Substitutions in a nanobody modelled against a Burkholderia DUF1488 domain-containing protein

The starting design was a 121-residue nanobody (VHH), modelled against an acidic patch of loops, helices and strands on a DUF1488 domain-containing protein from Burkholderia. All structures and outcomes described here were computed, and binding was never measured.

Target sequence: MTNSFGWTYLRRDSDLVFHHQIGSKTFQVQVTHECLGDVFGSDGTREGDEKALSTNMSQIARIATAKALAGAESPLLVTNSDF

Starting nanobody: QVQLVESGGALVQPGGSLRLSCAASGFTVRSHGMRWYRQAPGKEREWVAYIKRGTDITSYEDSVKGRFTISRDDARNTVYLQMNSLKPEDTAVYYCAKRYESPRAPLEVSWGQGTQVTVSS

A model of the two together, with the target as the first chain:
């Protein structure tokens, strides 16, 4: 599913997945359904999850970047424990 | 230790209804997001329904919205999946699951053994 500005959200196991370039590499970033609800206030609908993700993208991307720099492989998971 | 035991799977006709149960032990179901998945022969396991920990907030895969309802009985430590308006494409083994973070992995899943639902005339 494509969002505004060319981002593509895939649904995987209820989670949202997008591709993010970190340095010269492109990583999959997977943000859990639980995180979108518990941390970012999504109502649990697809629309709510996508809005929560897009609204909080800069924080999510910083967490994903930190994980990539620490050597994590795709998918870079963003979960409740990252907050 | 965590255990999840599904029951209630049966052979039903198209348009029928069925309620699946998932009895949990080793943890409190209200303290975790609880999930139903299904897997048809030759297909990947797919998510069906979710109920958010500590609340009655639920979400569903698009193909089951309006037909399936996930719920929880805290006193019995049990999760349910009410399935209405069943279709042949709902035929699958249905699994209850707990998804959580562990010291070994940021995303672990505990599965039950599954219960077979067959929708056929």
């Amino acid at each position: 599913m494509t969002n505004s500005f060319g981002w593509t959200y895939l649904r995987r196991d209820s989670d949202l997945v997008f591709h993010h370039q970190i340095g010269s590499k492109t990583f999959q970033v997977q943000v859990t359904h639980e995180c979108l609800g518990d941390v970012f206030g999504s109502d649990g609908t697809r629309e709510g999850d996508e809005k929560a993700l897009s609204t909080n993208m800069s924080q999510i991307a910083r967490i994903a970047t930190a994980k990539a720099l620490a050597g994590a492989e795709s998918p870079l998971l963003v979960t409740n424990s990252d907050f | 230790q965590v255990q999840l035991v599904e029951s209630g799977g049966a052979l039903v006709q198209p348009g029928g209804s069925l309620r699946l149960s998932c009895a949990a032990s080793g943890f409190t179901v209200r303290s975790h997001g609880m999930r139903w998945y299904r897997q048809a022969p030759g297909k990947e396991r797919e998510w069906v329904a979710y109920i958010k920990r500590g609340t009655d907030i639920t979400s569903y895969e698009d193909s089951v919205k309006g037909r399936f309802t996930i719920s929880r009985d805290d006193a019995r430590n049990t999760v349910y999946l009410q399935m209405n308006s069943l279709k042949p494409e709902d035929t699958a083994v249905y699994y209850c699951a707990k998804r959580y973070e562990s010291p070994r992995a940021p995303l672990e899943v505990s599965w039950g053994q599954g219960t077979q639902v067959t929708v056929s005339s």

Residues are numbered sequentially along each chain, without an antibody numbering scheme. Binder R35 (CDR1) and R99 (CDR3) both formed salt bridges with target D13 and E34, and R99 also paired with target D15. From the framework, Y37 hydrogen-bonded to target D13, and W47 lay against target D13 and S14. In CDR2, Y50 rested on target H33 and E34, S59 hydrogen-bonded to that histidine, and K52 and R53 paired with target D38. In CDR3, E101 hydrogen-bonded to target T79 and S81, while P106 and L107 leaned on target L77.

1. R35→N, in CDR1, was predicted to diminish binding relative to the starting design. The arginine had bridged target D13 and E34 and hydrogen-bonded to target S14 and the D13 backbone, whereas asparagine only grazed target H33. Binder S59 also lost its hold on target H33, as did binder L107 on target L77. A short, neutral amide probably lacked both the reach and the charge for this site.

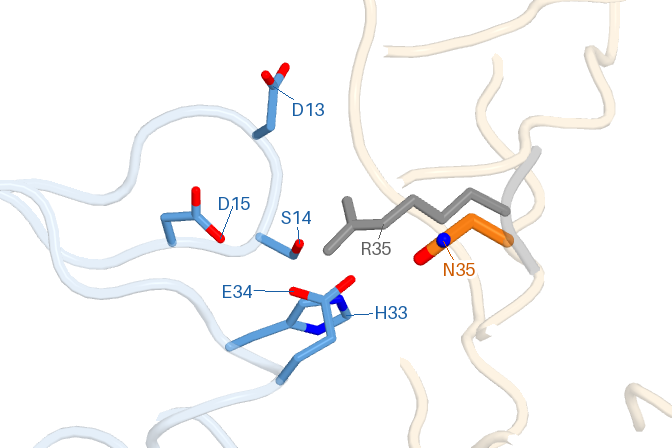
R35→N, with the old side chain in gray, the new one in orange, and target D13, S14, D15, H33 and E34 in blue. The close-ups each come from a single predicted structure, whose polar contacts are dashed; the discussion ignores those that don't recur across predictions.

2. R35→Y ranked worse than the starting design, which remained the current lead. The variant could not be placed reliably on the target, so its contacts were unknown. Tyrosine is large and can donate a hydrogen bond, but it cannot replace the salt bridges to target D13 and E34, suggesting that bulk without charge was insufficient.

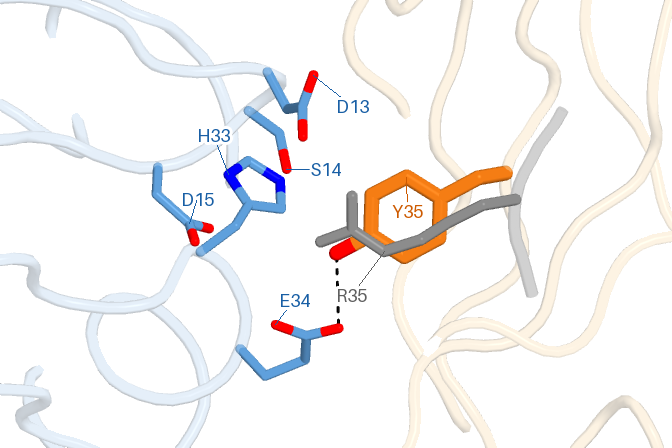
R35→Y, shown with target D13, S14, D15, H33 and E34.

3. R53→N in CDR2 and P106→R in CDR3 together gave a predicted gain. Binder position 53 gave up its salt bridge to target D38 and kept no consistent contact. Where the proline had rested on target L77, R106 merely brushed target E73, S74 and L77. These contacts did not explain the gain, and neither substitution could be credited separately. Both were carried forward in the current lead.

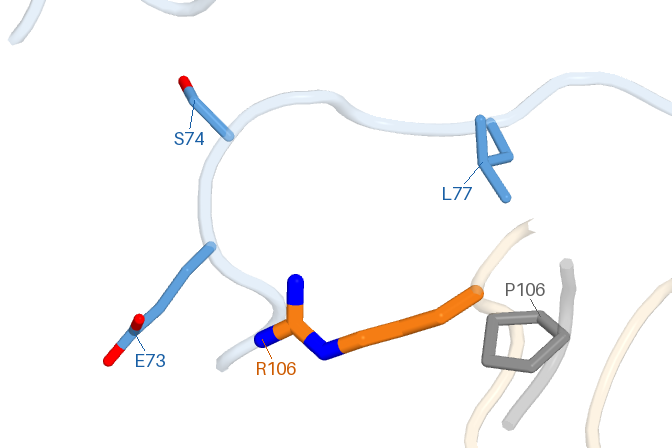
P106→R near target E73, S74 and L77, with the old binder superimposed on the new pose.

4. Y50→R, in CDR2, was predicted to boost binding. The tyrosine had lain against target H33 and E34; arginine stayed against E34 and added a salt bridge to target D38. Elsewhere, binder K52 settled against target D38 and framework D62 gained a hydrogen bond to the backbone of target R46, while binder W47 left target D13. A long, positive side chain plausibly suited this acidic helix better than a neutral ring. This variant, carrying N53, R106 and R50, became the current lead.

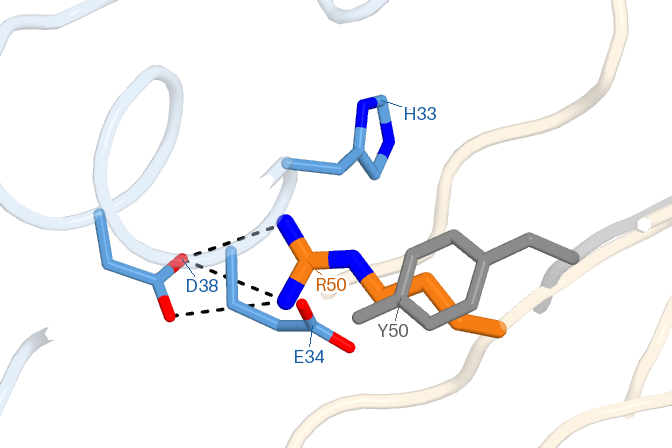
Y50→R beside target H33, E34 and D38.

5. K52→R, in CDR2, ranked far worse than the current lead. The lysine had rested against target D38, and the arginine formed a salt bridge with it. The contacts gave no reason for the drop, a reminder that an added ion pair need not improve a design.

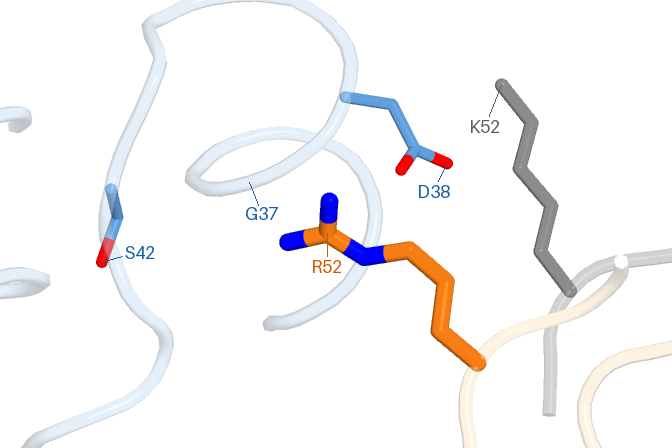
K52→R with target G37, D38 and S42.

6. For R99→K, in CDR3, the predicted effect was strongly negative. The arginine had paired with target D13, D15 and E34 and hydrogen-bonded to the D13 backbone; with lysine, no dependable binding arrangement emerged. Because charge was conserved, the likely difference was arginine's flat guanidinium group, which can engage several acceptors across a wider span than lysine's amine.

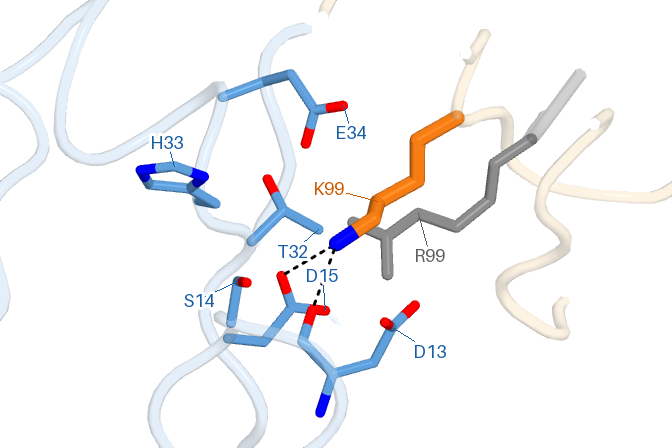
R99→K, shown with target D13, S14, D15, T32, H33 and E34.

7. Combining R50→Q in CDR2 with A105→V in CDR3 produced a large predicted loss. Glutamine lay against target H33, giving up the arginine's contacts with target E34 and D38, while valine, like alanine, only skimmed target L77. The nanobody shifted: its W47 moved from target H33 to D13, its K52 left target D38, and its D62 lost the bond to target R46. Removing the charge may have contributed, but this variant could not separate the two substitutions.

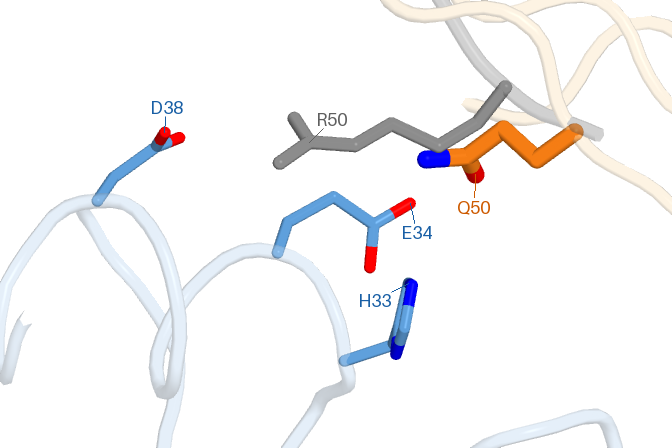
R50→Q beside target H33, E34 and D38.

8. K52→R in CDR2 with E101→V in CDR3 was predicted to be highly deleterious. Binder R52 both rested on target D38 and formed a salt bridge with it. Valine touched target T79 but could not reproduce the glutamate's hydrogen bonds to target T79 and S81, and binder D62 lost its bond to target R46. Since K52→R alone had ranked far worse, the cost of the valine remained uncertain.

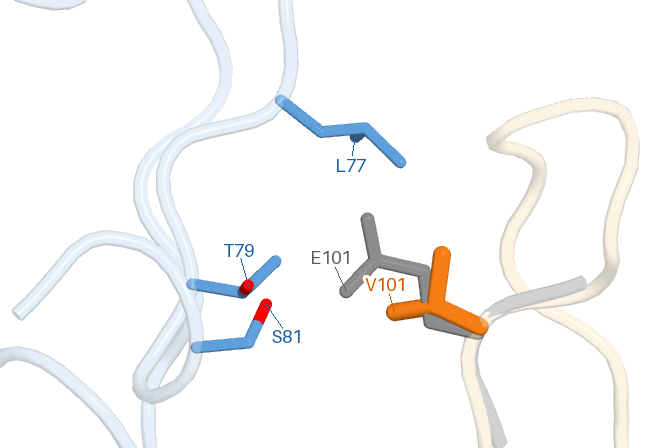
E101→V near target L77, T79 and S81.

9. The variant carrying R50→Y in CDR2 and E101→D in CDR3 ranked far below the current lead. The restored tyrosine sat on target H33, with no salt bridge to target D38. Binder W47 exchanged target H33 for D13, and binder D62 released target R46. The shorter aspartate still hydrogen-bonded to target T79 and engaged target S81 through its backbone. Reversing variant 4 probably accounted for some of the loss, but the aspartate's share was not isolated.

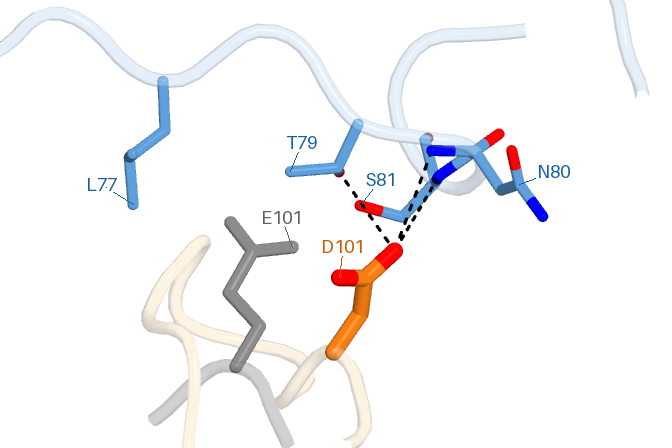
E101→D with target L77, T79, N80 and S81.

10. L107→K, in CDR3, was predicted to diminish binding sharply. In the current lead, the leucine nestled against target T32 and L77, whereas the lysine variant had no reliable placement. A charged group was probably ill suited to this small, largely nonpolar patch, despite the acidic residues nearby.

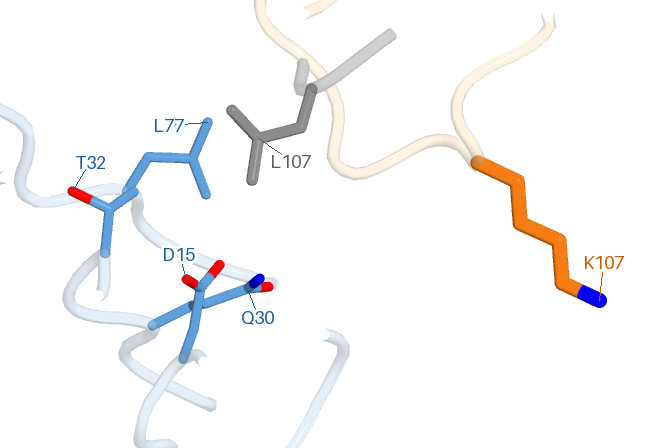
L107→K with target D15, Q30, T32 and L77, the variant superimposed on the earlier design's pose.

11. L107→I was predicted to be roughly neutral, and the current lead was retained. Isoleucine kept the contact with target L77 but not with target T32, and binder R99 lost its hydrogen bond to the backbone of target D13. A hydrophobic side chain of the same size apparently served about as well, despite its different branching.

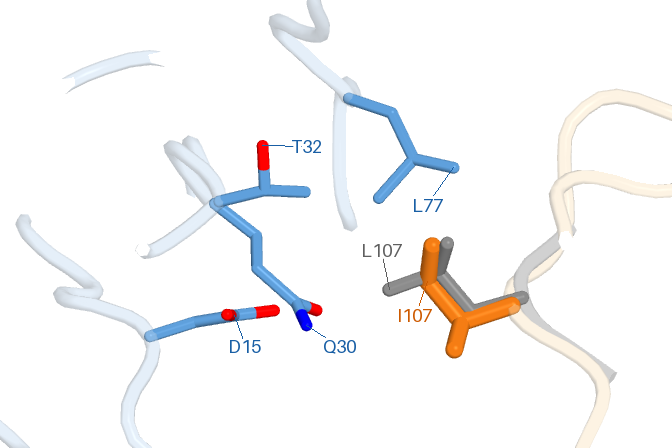
L107→I beside target D15, Q30, T32 and L77.

12. A105→V alone, in CDR3, brought a large predicted loss. Alanine had made only glancing contact with target L77, and valine made no persistent contact, so the interface offered little explanation. One possibility is that a β-branched residue disturbed the shape of the loop. The result also meant that the loss in variant 7 could not be assigned to R50→Q.

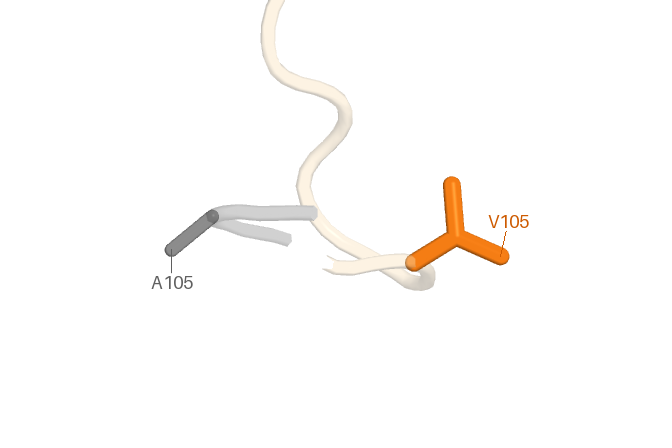
A105→V, with the old binder superimposed on the new pose and no target residue near enough to be drawn.

13. R99→H, in CDR3, ranked far worse. No trustworthy complex was obtained to compare with the arginine's network around target D13, D15 and E34. Histidine is shorter and mostly uncharged at neutral pH. Taken with the lysine variant, this suggested that the site called for arginine's reach, charge and geometry together.

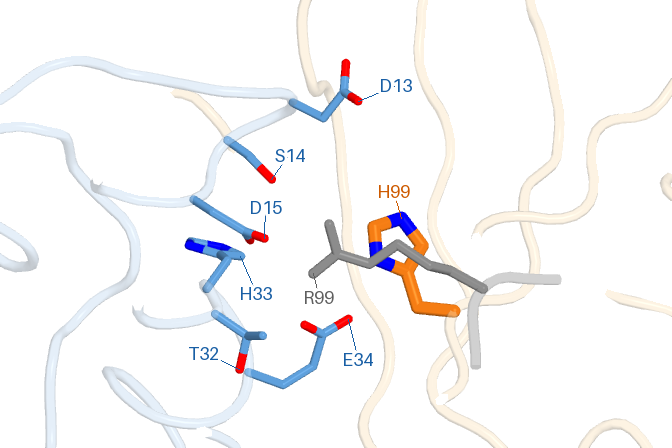
R99→H, shown with target D13, S14, D15, T32, H33 and E34.

14. The predicted effect of L107→A, in CDR3, was strongly negative. The substitution removed most of the side chain that had met target T32 and L77, and the variant's position on the target was uncertain. Alongside the lysine and isoleucine variants, this implied a need for sufficient bulk as well as nonpolar character.

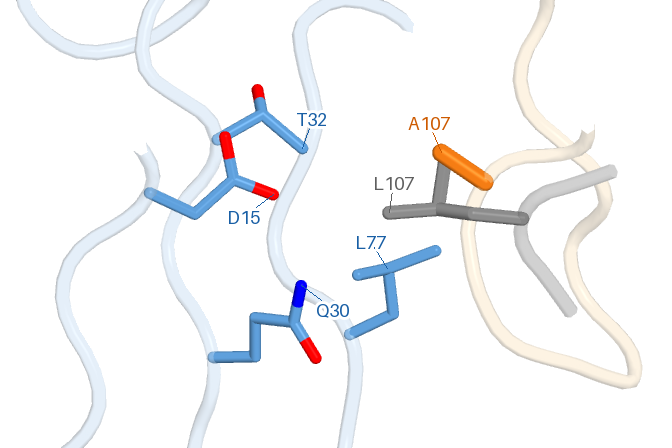
L107→A with target D15, Q30, T32 and L77.

15. K52→H, in CDR2, was predicted to be markedly deleterious. Histidine lay against target D38, as lysine had, and added a hydrogen bond to it, so the contacts again left the loss unexplained. Lysine's slender, flexible chain may have fitted near binder R50 more easily than the planar groups of histidine or arginine.

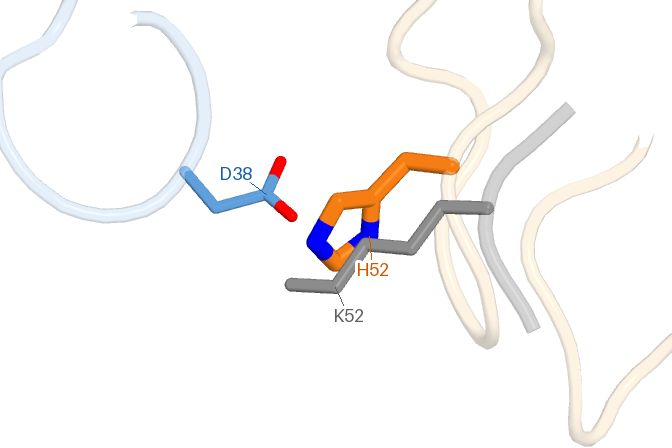
K52→H beside target D38.

16. R50→K, in CDR2, led to a large predicted loss. Lysine lay against target H33 and E34 and formed its salt bridge with E34 instead of target D38. Binder W47, K52 and D62 lost their contacts with target H33, D38 and R46, respectively. Positive charge alone thus seemed insufficient: of the residues tried here, only arginine paired with target D38.

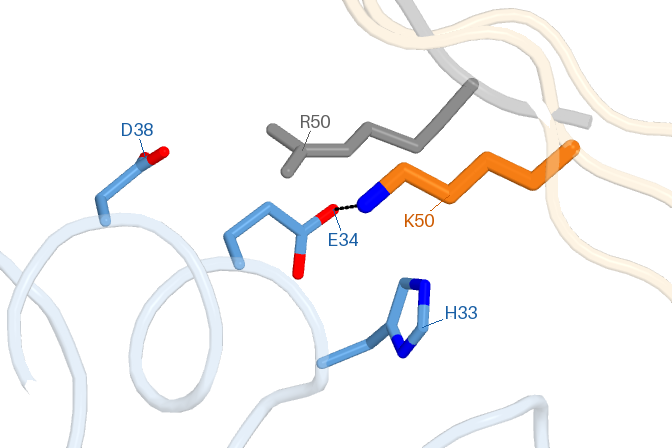
R50→K beside target H33, E34 and D38.

The best design overall was variant 4, which carried Y50→R, R53→N and P106→R. It ranked far better than the starting design, and its interface was predicted with moderate confidence.

Final nanobody: QVQLVESGGALVQPGGSLRLSCAASGFTVRSHGMRWYRQAPGKEREWVARIKNGTDITSYEDSVKGRFTISRDDARNTVYLQMNSLKPEDTAVYYCAKRYESPRARLEVSWGQGTQVTVSS

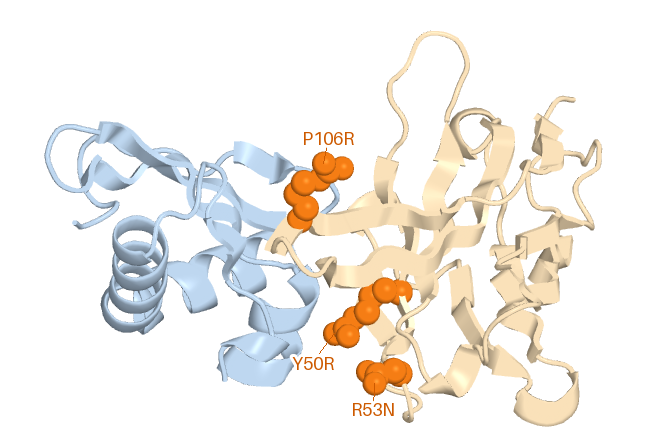
The whole final complex, with the target in pale blue, the binder in pale orange, and the side chains that differ from the start as orange spheres.

The predictions favored a binder that met the target's acidic residues with well-placed arginines: R35 against target D13 and E34, R99 against target D13, D15 and E34, and R50 against target E34 and D38. They also favored leucine or isoleucine at binder position 107, against target L77, along with lysine at binder position 52 and alanine over valine at 105. Binder N53 and R106 were favored as a pair, although neither made a firm contact. Around this core, binder Y37, W47, S59 and D62 supplied contacts that were not tested by substitution. Binder E101 hydrogen-bonded to target T79 and S81, but was never varied alone.

The predictions disfavored neutral replacements for the central arginines, a charged or very small residue at binder position 107, and arginine or histidine at 52. Even exchanges that preserved charge ranked far worse at binder positions 50, 52 and 99, so this target appeared to reward the shape and reach of each positive side chain as well as its charge.